Variants of a minibinder against a Kyrpidia DUF3870 protein

The target is a DUF3870 domain-containing protein from Kyrpidia.

Target sequence: MFRRVLNEPTGPWAEEHYVFAAGFAELPKGTTAYEAYRIVSFVMVVDSRTDIVVDAGFSFALPLTGEFVRSLVIGENVLDGLDAIQKKVRTRFLAPAQGALLQAVRSAFDRYREGKVQKQ

Starting minibinder sequence: SKEEIDRLQKRVEELEEEVEGSEELLIMYEYLKNLIRVIKLAYRVPGNVGYEEDLKELEKIAKEQSKAFFKFVEEYRERRKESGLSN

The predicted pose of the binder on its target:
Amino acid sequence: MFRRVLNEPTGPWAEEHYVFAAGFAELPKGTTAYEAYRIVSFVMVVDSRTDIVVDAGFSFALPLTGEFVRSLVIGENVLDGLDAIQKKVRTRFLAPAQGALLQAVRSAFDRYREGKVQKQ
Amino acid sequence: SKEEIDRLQKRVEELEEEVEGSEELLIMYEYLKNLIRVIKLAYRVPGNVGYEEDLKELEKIAKEQSKAFFKFVEEYRERRKESGLSN
């Protein structure tokens, strides 16, 4: 029995304390990914009560790549910055898109932190 | 808009079987599926600073990429016709 009637694979993040932020980066020119789709997009859902990333998604073509990278971000505290994520990515995601991935995540984290400061 | 993204999703999904014969099209297809998935996540989350701008940017990327994808599908169809039998 479906308890959700929507067509989308999103979690139950409709409560007001869940916050959306996004980041974007251009893939390296000269790669197959750049020629096929140019931009990686990253979105995250953050529980603003804890600043913890509770959901995330990347626009990578390969689902396994997106799931792996998502696993590196879920559970991180946005206000702690990128150091932990950057270390994981640099040692565990050895691909031409590494820099673009980190830039997209950084942009989203910056967006969230900007929103947090404004609410003060 | 949500309606535009819903229509786009249906068009892309209709091509699933056809694109399996081309590695390049399959890559573009999977990218669009994932991009649509993250856009729909955004539709369900209350906004934050820049939410509407970020959502517009996601939708713009999806629109631009879908135009490229559909163009490549037409080119693929033409190559299949020129190379003979297709099933």
């Amino acid at each position: 029995m479906f308890r959700r009637v929507l067509n989308e694979p999103t979690g139950p993040w409709a409560e007001e304390h869940y916050v959306f932020a996004a980041g974007f980066a251009e893939l390296p020119k000269g790669t197959t990914a750049y020629e096929a789709y140019r931009i990686v997009s990253f979105v995250m859902v953050v529980d603003s009560r804890t600043d913890i990333v509770v959901d995330a998604g990347f626009s990578f073509a390969l689902p396994l790549t997106g799931e792996f990278v998502r696993s590196l971000v879920i559970g991180e505290n946005v206000l702690d910055g990128l150091d932990a994520i950057q270390k994981k990515v640099r040692t565990r995601f050895l691909a031409p898109a590494q820099g673009a991935l980190l830039q997209a995540v950084r942009s989203a984290f910056d967006r969230y932190r900007e929103g947090k400061v404004q609410k003060q | 808009s949500k309606e535009e993204i819903d229509r786009l999703q249906k068009r892309v999904e209709e091509l699933e079987e056809e694109v399996e014969g081309s590695e390049e099209l399959l890559i573009m297809y999977e990218y669009l599926k994932n991009l649509i998935r993250v856009i729909k996540l955004a539709y369900r989350v209350p906004g934050n600073v820049g939410y509407e701008e970020d959502l517009k940017e996601l939708e713009k990327i999806a629109k631009e990429q879908s135009k490229a994808f559909f163009k490549f599908v037409e080119e693929y169809r033409e190559r299949r016709k020129e190379s003979g039998l297709s099933n």

All structures and effects on binding described here are computed, and none is measured.

(1) R44V/I61W has a strongly negative predicted effect. In the starting design, which remains the parent, binder Arg44 only grazes the target loop around Trp13, while binder Ile61 rests against target Phe24 and Ile39. The mutant cannot be placed reliably on the target, so its contacts are unknown, and this pair alone does not show which replacement is responsible.

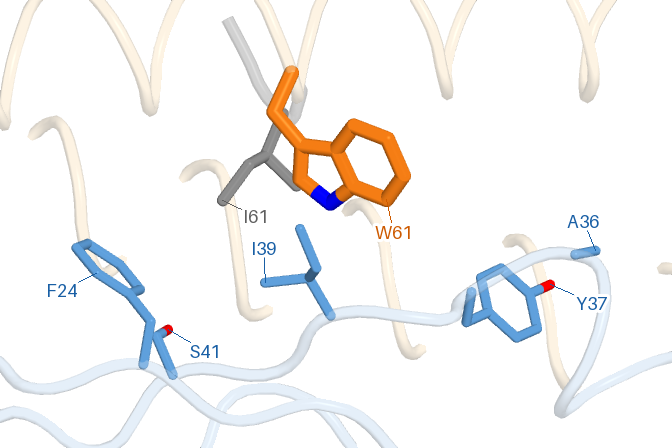
Binder replacement I61W, with the old side chain in gray, the new one in orange, and target Phe24, Tyr37 and Ile39 in blue. The close-ups each come from a single predicted structure, whose polar contacts are dashed; the discussion ignores those that don't recur across predictions.

(2) I27L/N48G is superior by the score and becomes the parent. In binder helix 2, Leu27 keeps the isoleucine's contact with target Tyr37 and also reaches target Ala36 and Ala61. In the binder loop, Gly48 largely gives up the asparagine's packing against target Val19, but its neighbor Gly47 gains a main-chain hydrogen bond with target Phe20. Glycine may let the loop settle against this strand, although the two replacements cannot be credited separately.

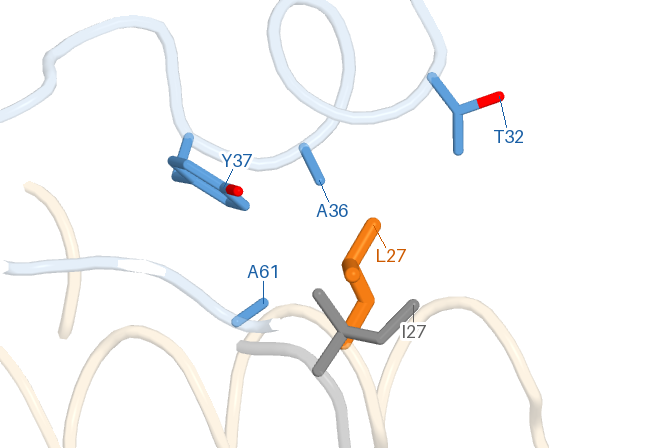
Binder replacement I27L among target Thr32, Ala36, Tyr37 and Ala61.

(3) D54E/Q65V is far inferior to the parent by the score and is discarded. Both positions are polar contact points on binder helix 3: Asp54 forms a salt bridge with target Arg111, and Gln65 hydrogen-bonds to the backbone of target Ala36. A valine side chain cannot make that bond, and glutamate holds its charge farther out. Either could matter, but the mutant yields no dependable model of the complex.

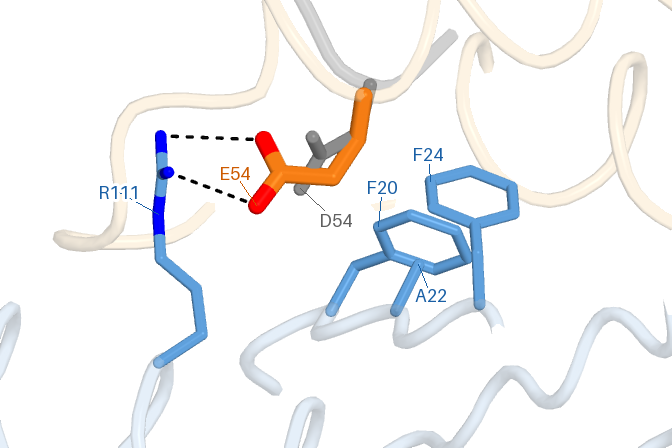
Binder replacement D54E with target Phe20, Ala22, Phe24 and Arg111.

(4) For D54T the predicted effect is negative, and the aspartate stays. Binder Thr54 still touches target Ala22 and adds target Phe20, but it meets target Arg111 through a hydrogen bond in place of the salt bridge. The charge pairing appears to be worth more than the added packing.

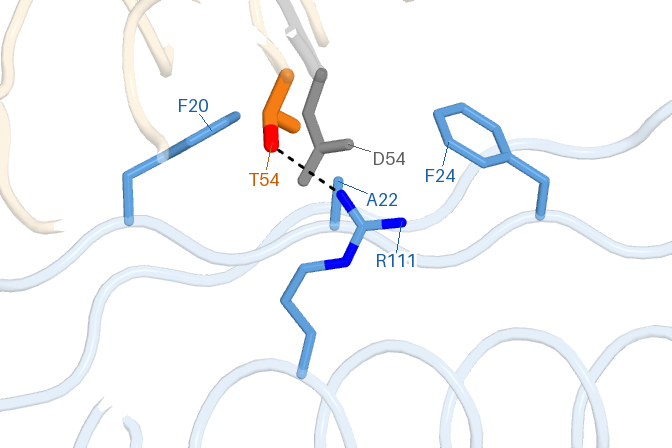
Binder replacement D54T beside target Phe20, Ala22 and Arg111.

(5) V38N has a positive predicted effect and is carried forward. Binder Val38 lies against the target strand residues Val43, Gly57 and Phe58, and asparagine keeps the first two. Elsewhere, binder Val45 gains target Tyr18 and binder Leu41 loses target Ala56. The amide makes no new hydrogen bond to the target, so the contacts offer no clear explanation for the gain.

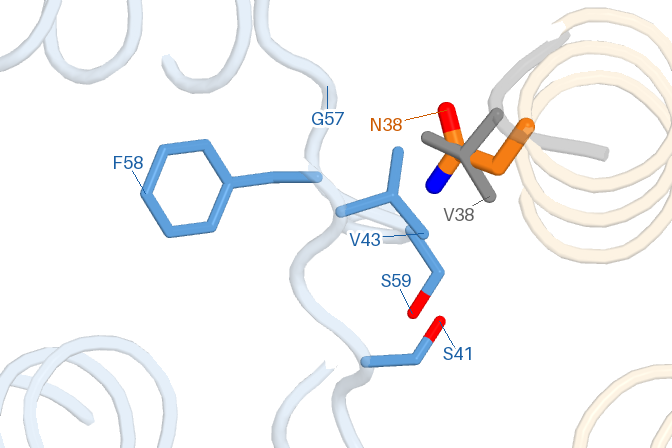
Binder replacement V38N with target Val43, Gly57 and Phe58.

(6) By the score, G48I is inferior, so glycine is retained. Binder Gly48 only brushes target Val19 and Phe20, whereas isoleucine packs against Phe20. The added contact evidently does not pay: a β-branched residue restricts the backbone, and this loop may need the freedom that glycine allows.

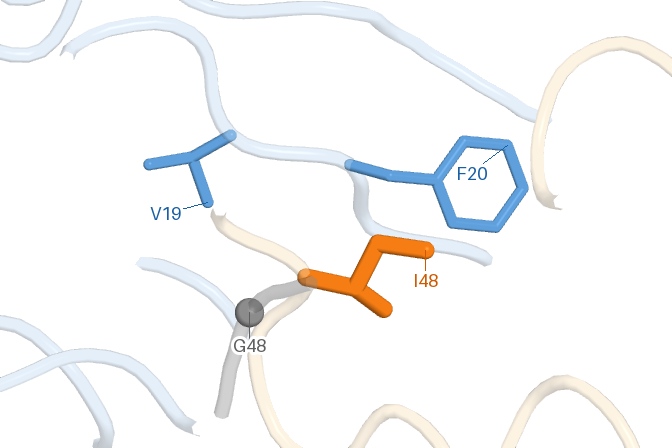
Binder replacement G48I next to target Val19 and Phe20.

(7) The predicted effect of V49D is negative, and the parent is kept. Both valine and aspartate at this binder loop position lie against Gly115 in a target helix, and the mutant even gains contacts elsewhere, with target Thr32 and Glu15. Lost packing is thus an unlikely cause. One possibility is the cost of partly shielding a carboxylate from water without giving it a salt bridge.

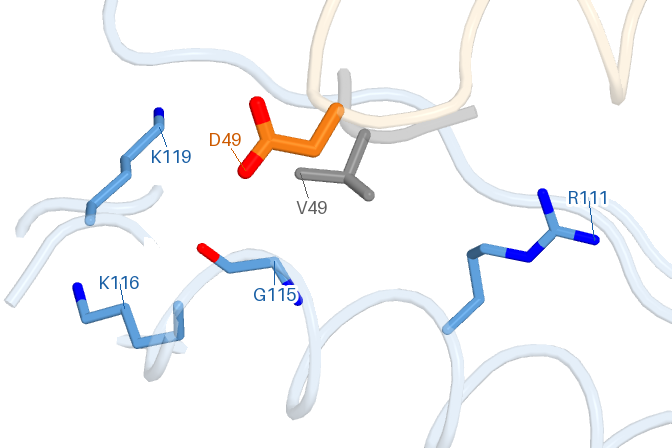
Binder replacement V49D near target Arg111, Gly115, Lys116 and Lys119.

(8) The double mutant R44M/L58V is inferior by the score and is not adopted. Binder Met44 engages the target loop more closely than arginine does, packing against Trp13 and forming a main-chain hydrogen bond with Ala14. Shortening binder Leu58 to valine, however, gives up target Phe20 and Val43 and leaves only Phe24. That hydrophobic loss plausibly outweighs the gains, though the two replacements are not separated here.

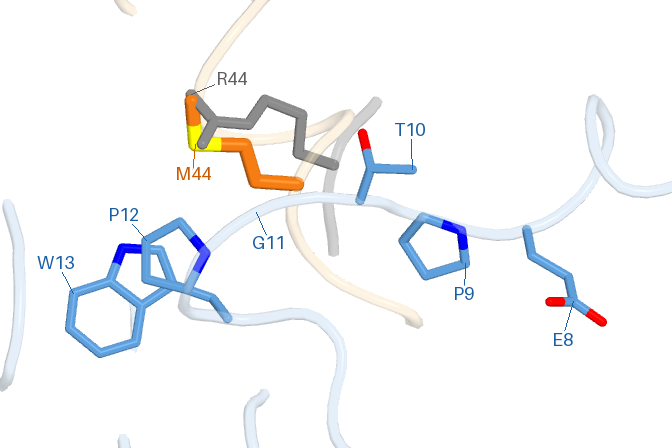
Binder replacement R44M alongside the target stretch from Glu8 to Trp13.

(9) V45I gives a negative predicted effect, and valine stays. Binder Val45 sits among target Tyr18, Val19, Phe20 and the target's own Val45. Isoleucine trades target Tyr18 for Trp13, while binder Leu41 loses target Asp55 and binder Pro46 gains target Glu16. The site may already be filled by valine, so that an extra carbon shifts the surrounding packing.

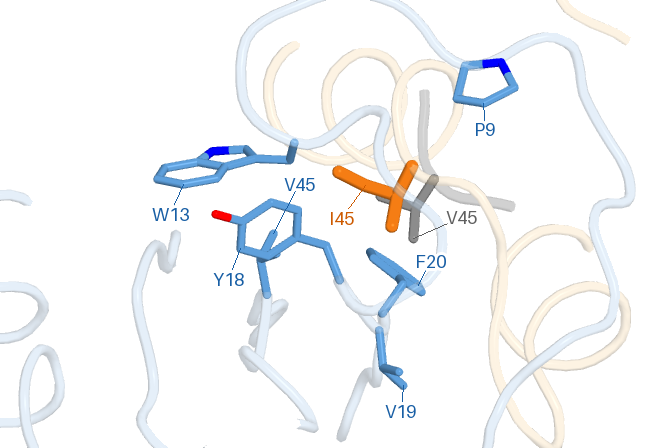
Binder replacement V45I among target Trp13, Tyr18, Val19, Phe20 and Val45.

(10) Y31T is superior by the score, and this mutant is the new parent. Binder Tyr31 contacts target Tyr37, Ile39 and Ser59 and hydrogen-bonds to the Ile39 backbone, whereas threonine keeps only Tyr37. Around it, binder Met28 gains target Tyr37, and binder Asn34 moves its hydrogen bond from the backbone of target Phe60 to that of Ser59. Since the position itself loses contacts, the benefit may come from helix 2 seating better without the bulky ring.

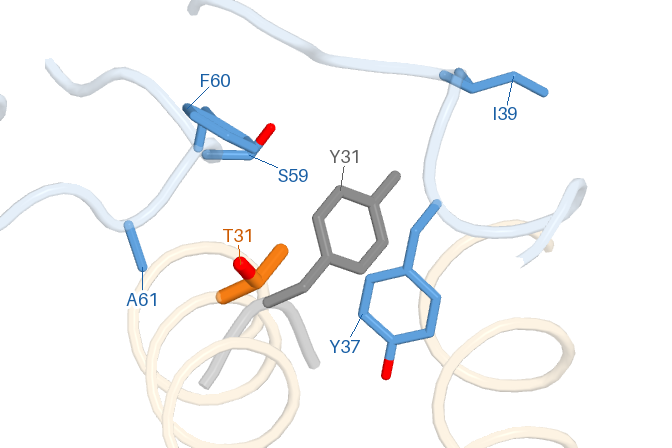
Binder replacement Y31T with target Tyr37, Ile39, Ser59 and Phe60.

(11) With Q65R the predicted effect is negative, so glutamine is kept. In the parent, binder Gln65 hydrogen-bonds to the backbone of target Ala36 and Ile39, packs against Ala36 and Tyr37, and bonds to Tyr37 through its own backbone. Arginine preserves only the hydrogen bond to Ala36, and binder Met28 and Phe72 lose target Tyr37 and Tyr34, respectively. The shorter amide, which can both donate and accept hydrogen bonds, seems better matched to this stretch of backbone.

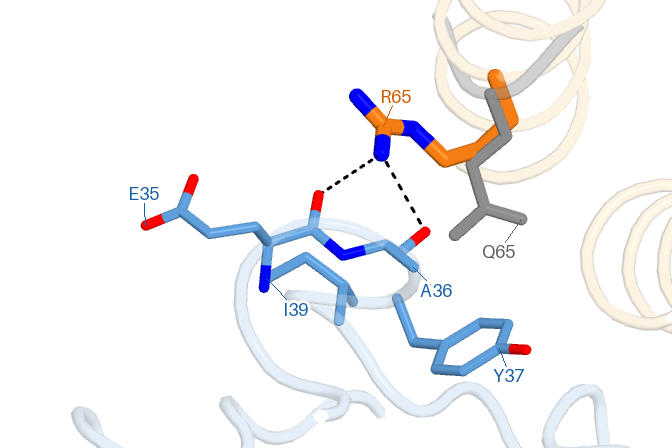
Binder replacement Q65R beside target Ala36, Tyr37 and Ile39.

(12) P46L/L58Y is markedly inferior by the score and is dropped. Binder Pro46 lies along target Ala14, Glu15 and Glu16, while leucine finds no lasting contact. The binder loop also loses the hydrogen bond from Gly47 to target Phe20 and the contact of Val49 with target Gly115. Binder Tyr58 adds target Ala22 and Ser41 to the leucine's partners. The loop appears to loosen, whether through loss of the rigid proline, crowding by the tyrosine, or both.

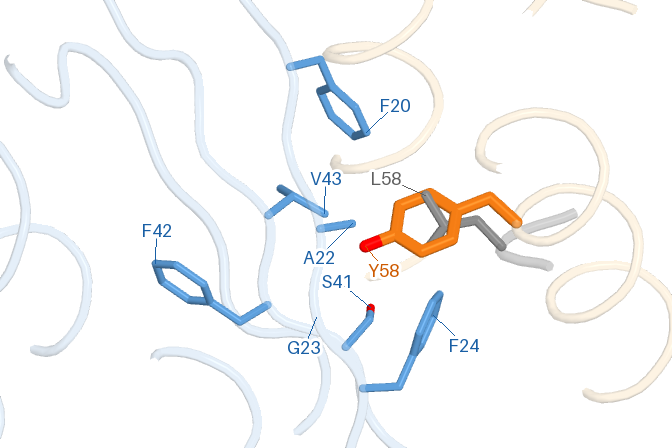
Binder replacement L58Y among target Phe20, Ala22, Phe24, Ser41 and Val43.

(13) The predicted effect of E57G is neutral, and the parent stands. Binder Glu57 leans on target Phe24, and glycine makes no persistent contact. This interaction seems dispensable, perhaps because binder Leu58 and Ile61 also cover that ring.

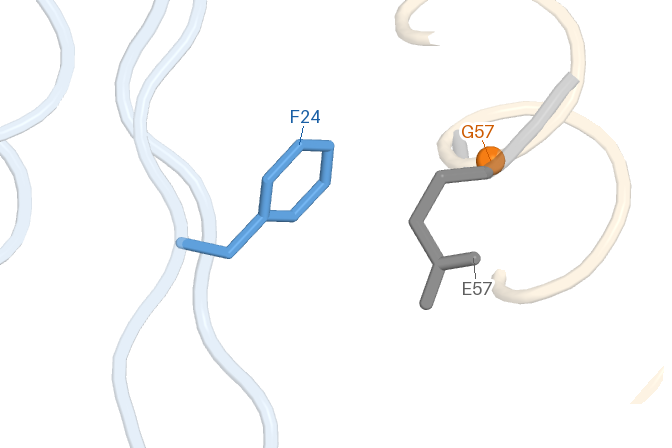
Binder replacement E57G next to target Phe24.

(14) L58G has a negative predicted effect and is not retained. Binder Leu58 spans target Phe20, Phe24 and Val43, whereas glycine scarcely reaches Phe24. Binder Asn38 gains a hydrogen bond to target Ser41, and binder Gln65 loses its hold on target Ala36. As with the valine in mutant 8, the likely cost is a hydrophobic patch left uncovered, and glycine may also weaken the helix.

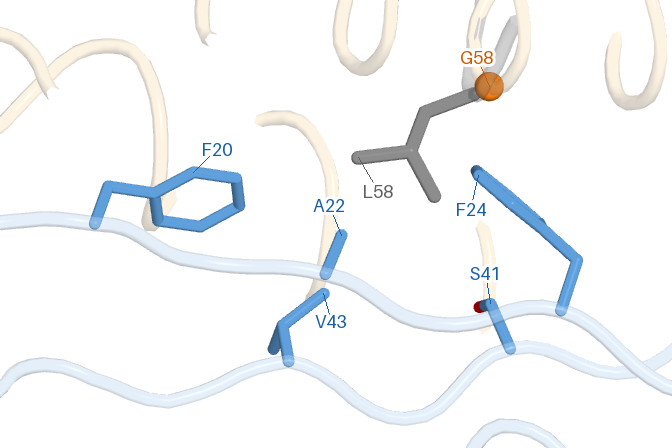
Binder replacement L58G with target Phe20, Phe24 and Val43.

(15) I61W alone is about level with the parent by the score, and isoleucine stays. Binder Trp61 keeps target Phe24 and Ile39 and adds Arg38, while binder Gln65 loses its contacts with target Ala36, so gains and losses may cancel. This tolerance casts suspicion on R44V, or on the combination, in mutant 1, although the parent has since changed.

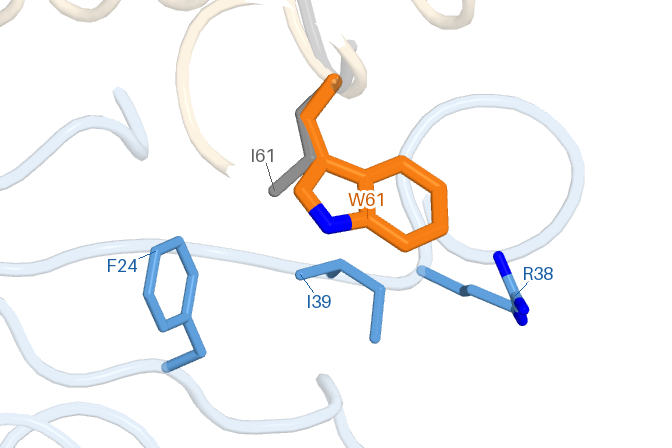
Binder replacement I61W beside target Phe24, Arg38 and Ile39.

(16) V49Q leaves the score essentially unchanged and is not carried forward. Binder Gln49 retains target Gly115, adds target Arg111 and Glu114, and hydrogen-bonds to target Gln118. These gains may be offset by the cost of ordering a flexible side chain. Set beside V49D, the result suggests that the site accepts polarity more readily than a short, negatively charged group.

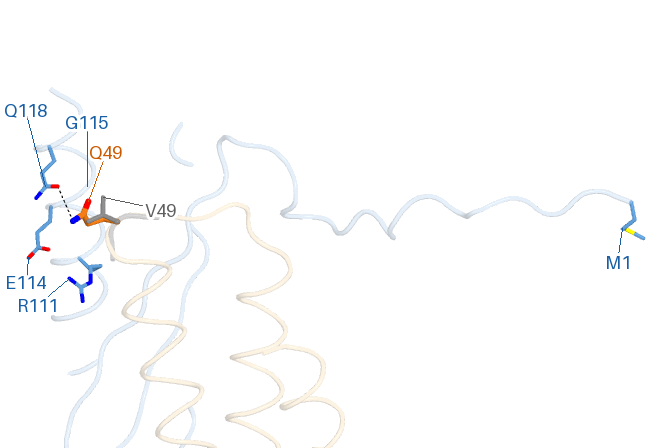
Binder replacement V49Q near target Arg111, Glu114, Gly115 and Gln118.

(17) F72W has no appreciable predicted effect, and the parent is kept. Phenylalanine and tryptophan at this position in binder helix 3 both rest against target Tyr34, and the larger ring finds no additional partner.

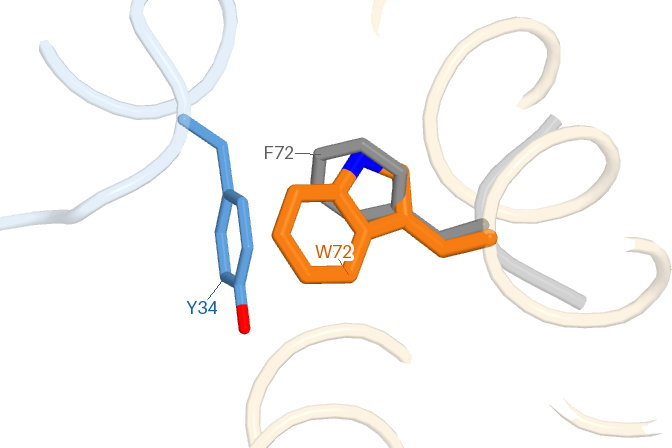
Binder replacement F72W next to target Tyr34.

The best design of the series is mutant 10, which carries I27L/Y31T/V38N/N48G. It is far superior to the starting design by the score, and its interface is modelled with confidence.

Final sequence: SKEEIDRLQKRVEELEEEVEGSEELLLMYETLKNLIRNIKLAYRVPGGVGYEEDLKELEKIAKEQSKAFFKFVEEYRERRKESGLSN

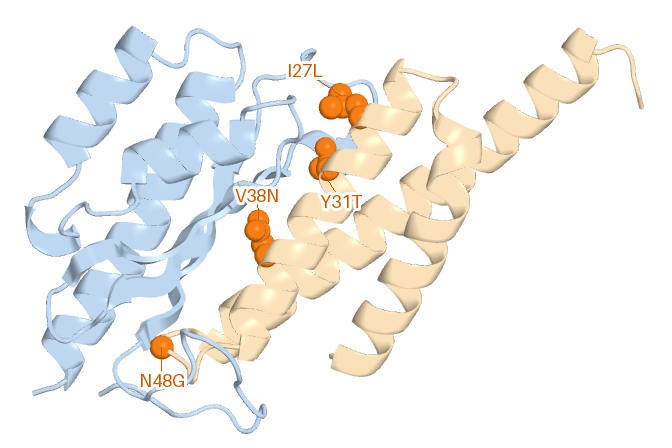
The final complex, with the target in pale blue, the binder in pale orange and the side chains that differ from the start as orange spheres.

The predictions favor a binder that covers the hydrophobic face of the target strands with well-fitted aliphatic side chains: leucine at binder position 58 over target Phe20, Phe24 and Val43, and valine at binder position 45 against target Tyr18, Val19 and Phe20. They also favor two polar anchors, binder Asp54 paired with target Arg111 and binder Gln65 bonded to the backbone of target Ala36 and Ile39. In the binder loop, Pro46 and Gly48 accompany the main-chain bond from Gly47 to target Phe20. Binder helix 2 does best with the small Thr31, with Asn38 and with Leu27, the last tested only alongside Gly48.

Binder positions 57, 61 and 72 tolerate the single replacements tried, and position 49 accepts valine or glutamine. The predictions disfavor removing the charge at binder position 54 or the side chain at 58, and placing isoleucine at 45 or 48, aspartate at 49 or arginine at 65. Added contacts alone are a poor guide to stronger predicted binding against this target.